# Tuning a minibinder against a DUF4296 domain-containing protein

The target is a DUF4296 domain-containing protein from Ignavibacteria.

Target sequence: MKPVKKDSKIILCSLILLFFSLSCNKNKLSEDVAVKVYVEKIVVEEKYATQPDSIVFYKSKIFSKYNTSEEALKLFMYDLGFKSEFWNNFFKKADEYLIQLKKDRVID

Starting binder sequence: DKEERARRLLREGRKLVLEALKTNNPDAIRAKIKQLENIIAEAEKLAESGDDPEEAFRLIFALKQRLFLVNIILELKEKQQ

Predicted complex (target, then binder):
Amino acid sequence: MKPVKKDSKIILCSLILLFFSLSCNKNKLSEDVAVKVYVEKIVVEEKYATQPDSIVFYKSKIFSKYNTSEEALKLFMYDLGFKSEFWNNFFKKADEYLIQLKKDRVID
Amino acid sequence: DKEERARRLLREGRKLVLEALKTNNPDAIRAKIKQLENIIAEAEKLAESGDDPEEAFRLIFALKQRLFLVNIILELKEKQQ
């Protein structure tokens, strides 16, 4: 019992704990931060579309600036996709932020 | 039938993004944005008919992300004008 059941249950529990630990170790993005990260990430990807090393470099700076990760943004966007009552506001805020970046001449 | 309509909307959305990338005319890109908004409205009607609401939500959300991408393409190309 102990060796076989312990090994099976420990492996399953370890996988569950690892999965939860990965989720818990990545702070959930607030909507306002997620808007900024989402917009800045896409601007970098389009601006440097032919320069993959620049994309990697500038995306890492974005994630560091907001104390977050690409995984946290992916999780936020995945969850938002199930919340139709909230995604229109998200994209409205994203459009507003893009306009602000243009006014501040952050976008060349 | 409904699945085919959803695939058409995704194809049309992809086409509009590719066309926006190929042009430097901001007014043409604004026209693509309006066309994509109409595609999203059609997708929302499909979701209201309601046999698979999860698939319809994924379609709408994917199209909204494409709309925002085209908005960024517009802003980047306007600075070049």

Every structure and outcome here is a computational prediction, and none has been confirmed by experiment.

## I60K

Ile60, on the binder's third helix, rests against target Trp87. What happens when it becomes lysine? Predicted affinity is lower, and the mutant has no reliable binding pose. A charge may be a poor match for this aromatic surface.

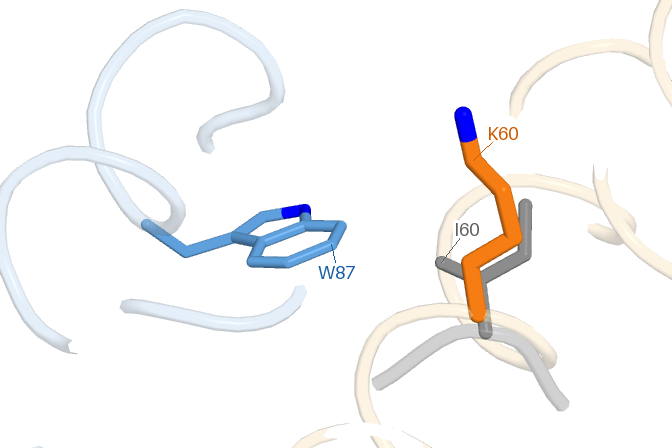
I60K beside target Trp87, with the old side chain in gray, the new one in orange and target residues in blue. The close-ups each come from a single predicted structure, whose polar contacts are dashed; the description keeps to bonds found in a majority of the models.

## I72M

Binder Ile72 sits among target Ile42, Val43 and Leu98. How does methionine, also hydrophobic, compare? Predicted affinity is much lower, and the binder's placement becomes uncertain. This patch probably selects for shape as well as greasiness.

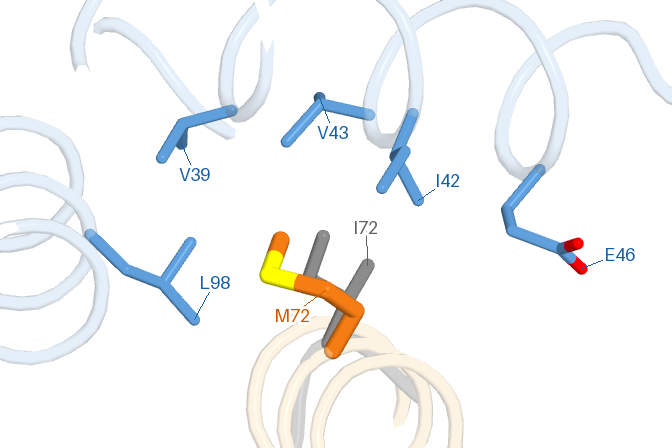
I72M laid onto the earlier pose, near target Ile42, Val43 and Leu98.

## I72W

What about tryptophan in place of Ile72, against the same three target side chains? The swap gives far lower predicted affinity and no dependable pose. The double ring is likely too bulky for the space.

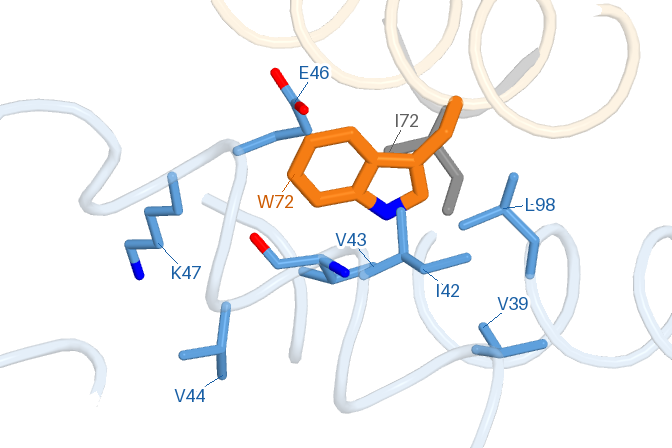
I72W overlaid on the earlier pose, with target Ile42, Val43, Glu46 and Leu98.

## L21F and I72F

Leu21, on the binder's first helix, only grazes target Glu46, while Ile72 occupies the hydrophobic patch. What if both become phenylalanine? Predicted affinity is much lower, with no trustworthy pose. The earlier Ile72 mutants make I72F the likelier cause, though neither swap is tested alone.

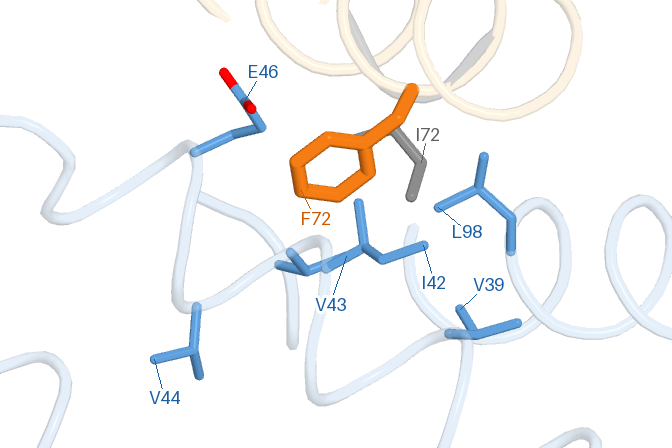
I72F placed on the earlier pose, among target Ile42, Val43 and Leu98.

## Q65K and E75K

Binder Gln65 touches target Phe91, and binder Glu75 touches target Leu98 and forms a salt bridge with Lys102. What do two lysines do here? Predicted affinity is about the same, so neither is kept. Lys65 reaches target Met77 as well as Phe91. Lys75 keeps the Leu98 contact and trades the salt bridge for a backbone hydrogen bond to Lys102. The bridge may matter little, or the swaps may offset each other.

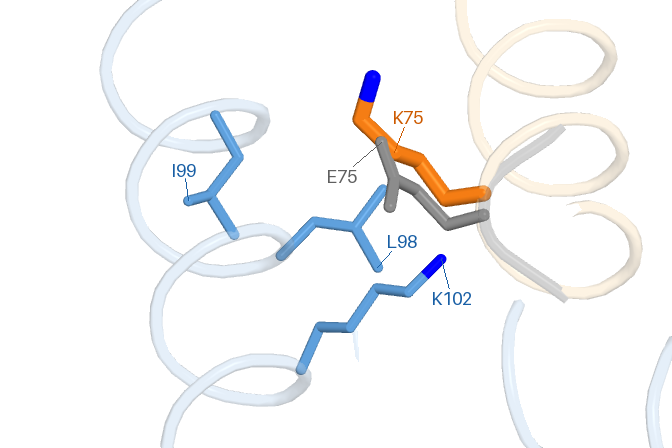
E75K with target Leu98, Ile99 and Lys102.

## F61N

Binder Phe61 nestles among target Met77, Leu80, Gly81, Trp87 and Phe91. How does asparagine fare there? Predicted affinity ends up far lower, and no pose is convincing. A small polar amide presumably cannot replace the ring's hydrophobic packing.

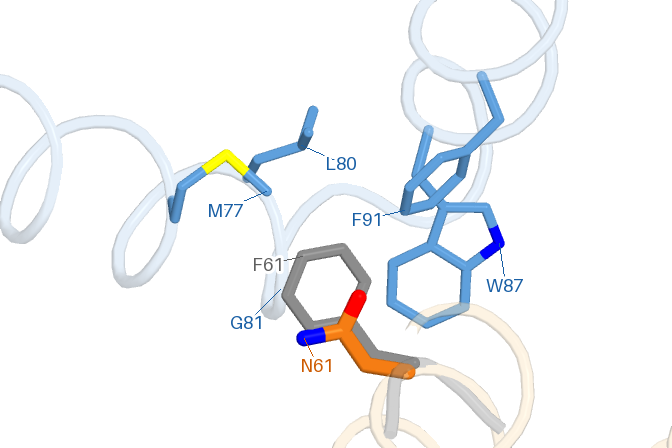
F61N laid onto the earlier pose, near target Met77, Trp87 and Phe91.

## I60T

Threonine is branched like isoleucine, but smaller and more polar. What if it takes Ile60's place against target Trp87? This mutant has lower predicted affinity. Thr60 still touches the ring, and binder Phe57 and Arg58 gain contacts with target Ser84 and Tyr78, respectively. As with lysine, the likely cost is a less hydrophobic partner for Trp87.

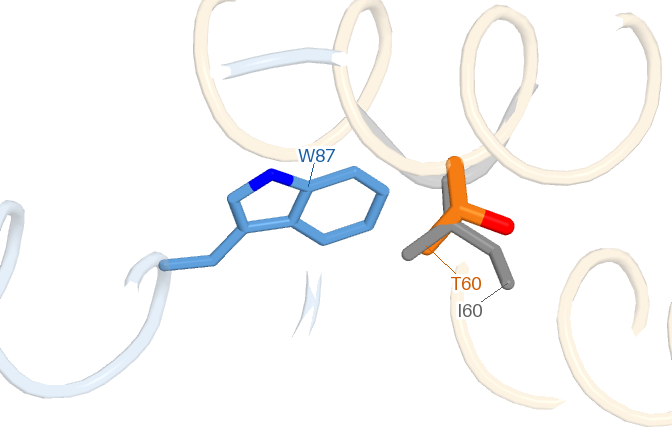
I60T next to target Trp87.

## F61I

Can isoleucine stand in for Phe61 in the target pocket lined by Met77, Trp87 and Phe91? Predicted affinity is much lower, with the pose left uncertain. Hydrophobicity alone seems insufficient, perhaps because a branched chain fits differently from a flat ring.

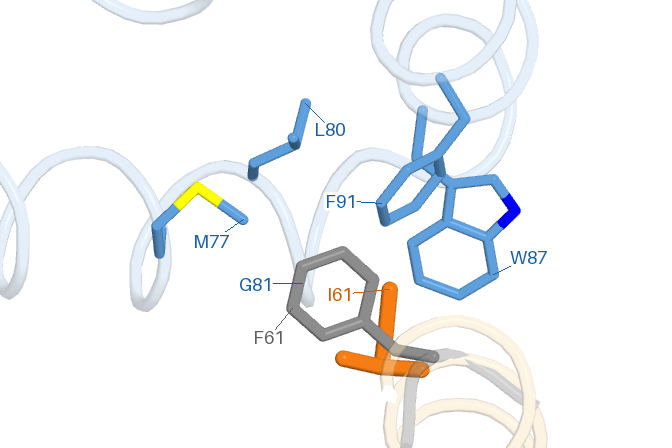
F61I overlaid on the earlier pose, with target Met77, Leu80, Trp87 and Phe91.

## F57S

Binder Phe57 also leans on target Trp87. What comes of shrinking it to serine? Predicted affinity is higher, and F57S enters the working design. Ser57 still touches Trp87 and adds a hydrogen bond to the backbone of target Gly81, while binder Ile73 now meets target Glu46. A small hydroxyl-bearing side chain may suit this spot, where a target helix gives way to a short loop.

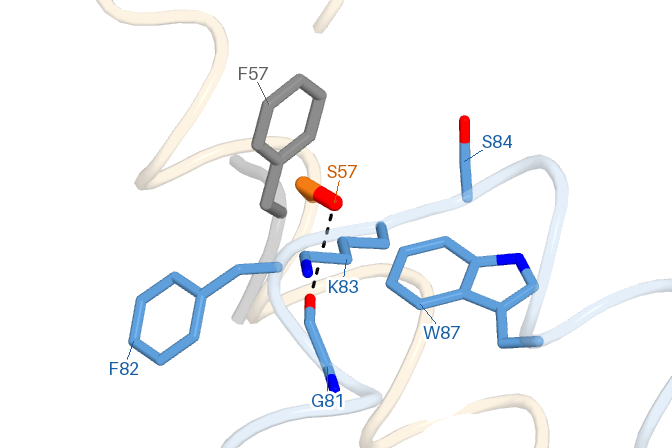
F57S with target Gly81, Phe82, Lys83, Ser84 and Trp87.

## F61G

With Ser57 in place, what if glycine replaces Phe61, taking its ring away from target Met77, Leu80, Gly81, Trp87 and Phe91? The result is far lower predicted affinity and no reliable pose. This working design appears to depend on the ring as an anchor.

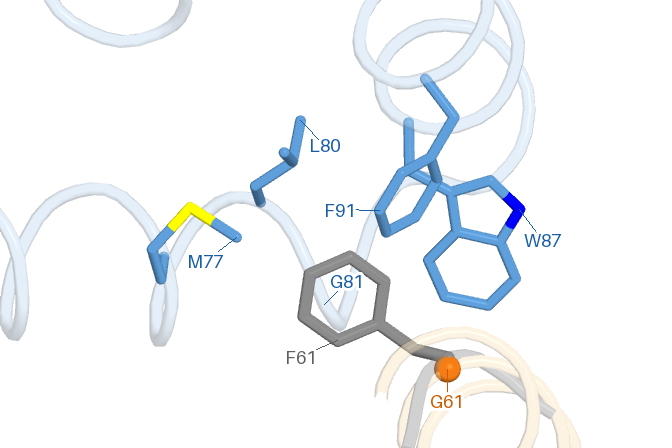
F61G placed on the earlier pose, facing target Met77, Trp87 and Phe91.

## K64R and N71K

Binder Lys64 lies against target Trp87 and Phe91, while binder Asn71 just brushes target Asp95. How do arginine at 64 and lysine at 71 change things? Predicted affinity is much higher, and both swaps join the working design.

Arg64 contacts Phe91, Lys71 forms a salt bridge with Asp95, and binder Lys79 picks up target Ile107. Ser57's bond to Gly81 and Ile73's contact with Glu46 are lost. The new charge pair is a plausible cause, but this mutant cannot separate the two swaps.

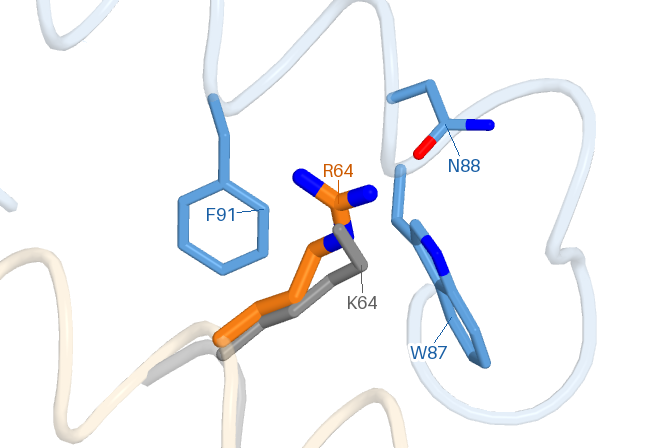
K64R beside target Trp87, Asn88 and Phe91.

## F68M

Binder Phe68 spans target Tyr38, Val39, Ile42, Phe91, Ala94, Asp95 and Leu98. What does methionine do in so crowded a site? Predicted affinity hardly changes, and Phe68 stays. Met68 retains only Tyr38, Ala94 and Leu98, which suggests that a flexible nonpolar chain can supply the packing that matters.

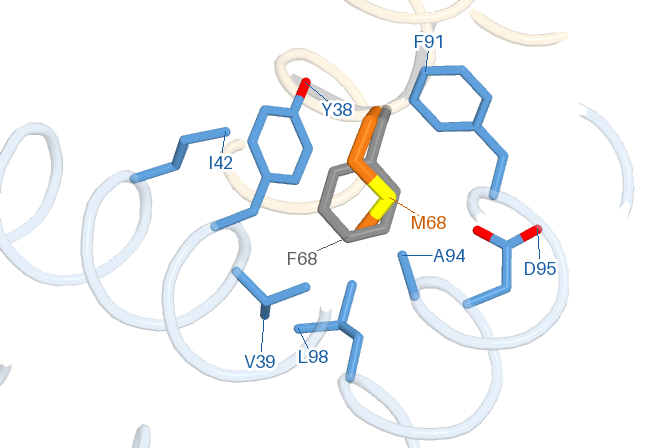
F68M among target residues including Tyr38, Phe91, Ala94 and Leu98.

## L21I and F68Y

What if binder Leu21, at the edge of target Glu46, becomes isoleucine while Phe68 becomes tyrosine in that same pocket? Predicted affinity comes out lower. Ile21 remains peripheral. Tyr68 hydrogen-bonds to the target's Ala94 backbone but loses Ile42 and Leu98. Burying a hydroxyl may cost more than the bond repays, although L21I could contribute.

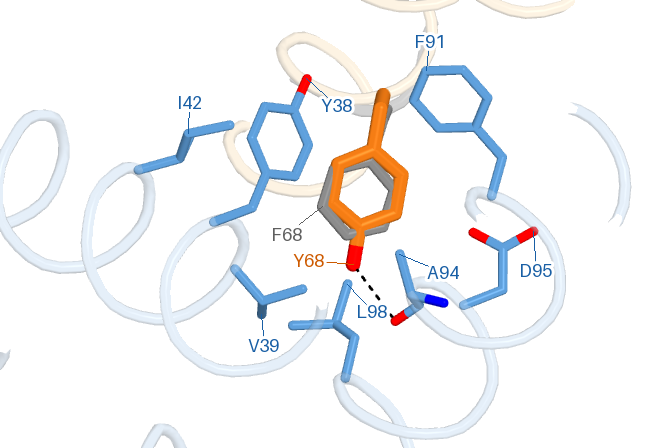
F68Y with target Tyr38, Ile42, Ala94 and Leu98.

## K71Y

Binder Lys71 pairs with target Asp95. How does tyrosine compare? It leaves predicted affinity far lower. Tyr71 scarcely reaches Asp95, and binder Glu75, Leu76 and Glu78 lose their links to target Leu98, Ile107 and Lys102, respectively. This single swap supports the idea that Lys71's salt bridge helps seat this end of the helix.

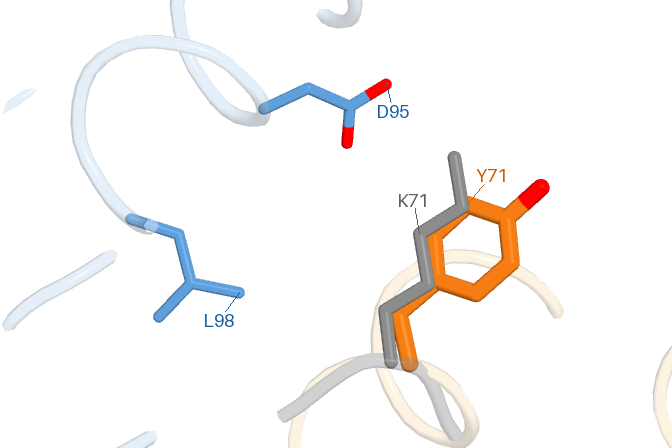
K71Y near target Asp95 and Leu98.

## R58T

Binder Arg58 makes glancing contact with target Gly81 and Phe82. What follows from a swap to threonine? Predicted affinity is essentially level, and Arg58 is retained. Thr58 only skims Gly81, and binder Leu76 loses target Ile107. Position 58 probably contributes little in this design.

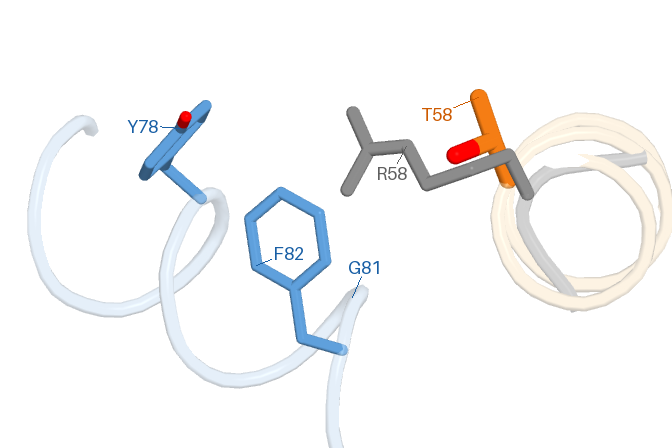
R58T with target Tyr78, Gly81 and Phe82.

## L69M

Binder Leu69 rests on target Glu46. What difference does methionine make? Lower predicted affinity results. Met69 contacts target Ile42 instead, while binder Ile73 takes up Glu46 and Ser57 regains its bond to target Gly81. Leucine's shape may fit better, but the contacts offer no clear explanation.

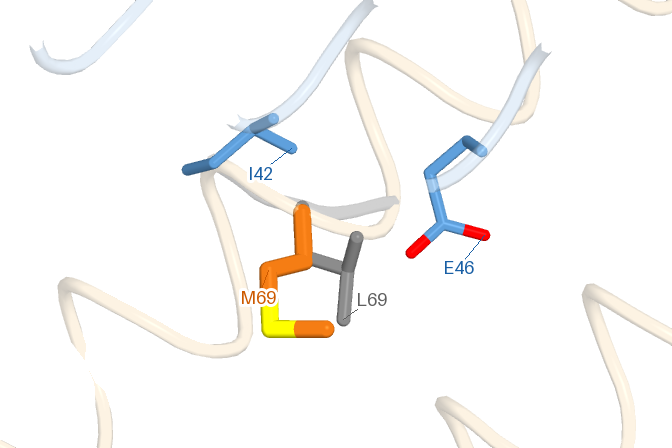
L69M beside target Ile42 and Glu46.

## L76I

Binder Leu76 touches target Glu46, Lys47 and Ile107. Does its isomer, isoleucine, behave differently? Predicted affinity stays roughly the same, so Leu76 remains. Ile76 keeps Glu46 and Lys47 but loses Ile107, a loss perhaps offset by gains elsewhere, such as binder Ile72 reaching Glu46.

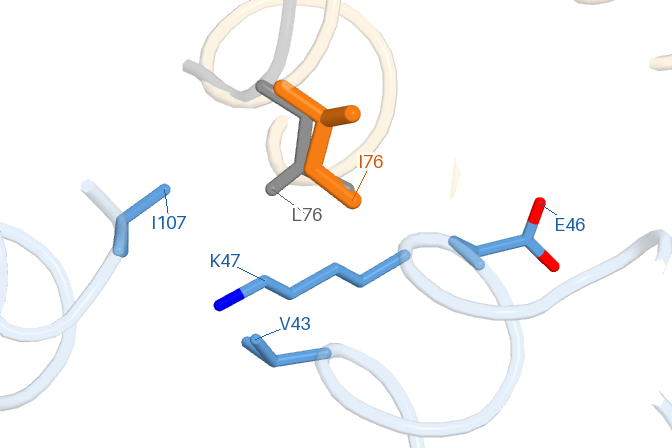
L76I with target Val43, Glu46, Lys47 and Ile107.

## K71E and I72V

Binder Lys71 bridges to target Asp95, and its neighbor Ile72 meets target Ile42, Val43 and Leu98. What if they become glutamate and valine? Predicted affinity is much lower, and the binder cannot be placed with confidence. Glutamate likely repels Asp95 and valine may underfill the patch, but their separate effects are unknown.

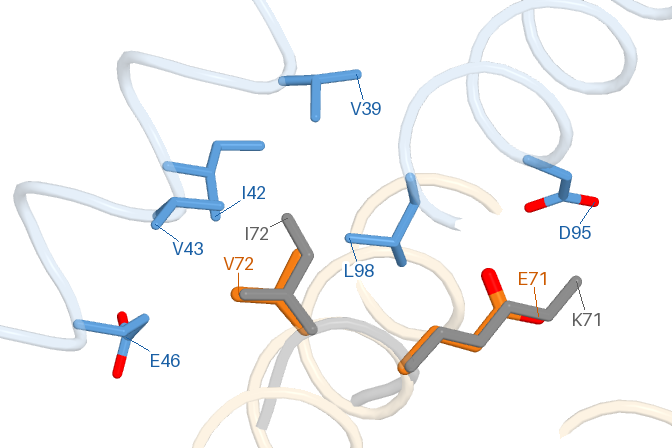
K71E and I72V laid onto the earlier pose, near target Ile42, Val43, Asp95 and Leu98.

## F61G alongside Arg64 and Lys71

Binder Phe61 still contacts target Met77, Leu80, Gly81, Trp87 and Phe91. What does glycine do in the present working design? This time predicted affinity is higher, and the swap is kept.

Gly61 only grazes Trp87, while Ser57 hydrogen-bonds to the target backbone at Gly81 and Lys83. Binder Ile60 loses Trp87, and Phe68 loses target Ile42 and Asp95. Only K64R and N71K distinguish this mutant from the earlier F61G. Together they may hold the binder well enough that removing the ring lets Ser57 settle against the loop.

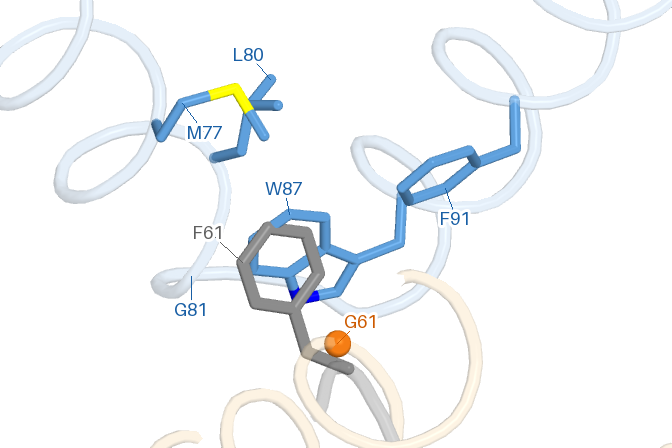
F61G with target Met77, Leu80, Gly81, Trp87 and Phe91.

## F57S, F61G, K64R and N71K together

The best design carries these four swaps, with a confidently modelled interface and far higher predicted affinity than the start.

Final binder sequence: DKEERARRLLREGRKLVLEALKTNNPDAIRAKIKQLENIIAEAEKLAESGDDPEEASRLIGALRQRLFLVKIILELKEKQQ

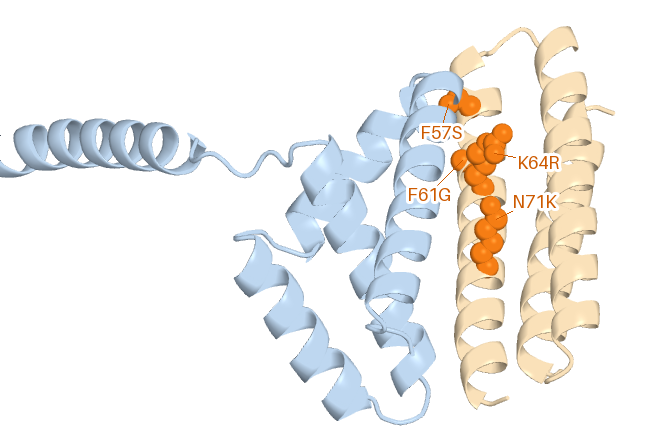
The final complex, with the target in pale blue, the binder in pale orange and the changed side chains as orange spheres.

What does this target want from a binder? The predictions favor an interface carried by the third helix, with a nonpolar center. They favor isoleucine at 72 against target Ile42, Val43 and Leu98, leucine at 69, and phenylalanine or methionine at 68. Beside that center they favor lysine at 71 to pair with target Asp95, accompanied by arginine at 64 over target Trp87 and Phe91, though arginine's own contribution is untested. At 57 they favor a small hydrogen-bonding serine that can reach the target backbone.

Position 61 depends on context: phenylalanine is preferred until Arg64 and Lys71 are present, and glycine afterward. Positions 58, 65, 75 and 76 tolerate the swaps tried. The predictions argue against methionine or aromatic rings at 72, giving up the positive charge at 71, polar residues at 60 while it contacts target Trp87, and probably a hydroxyl at 68.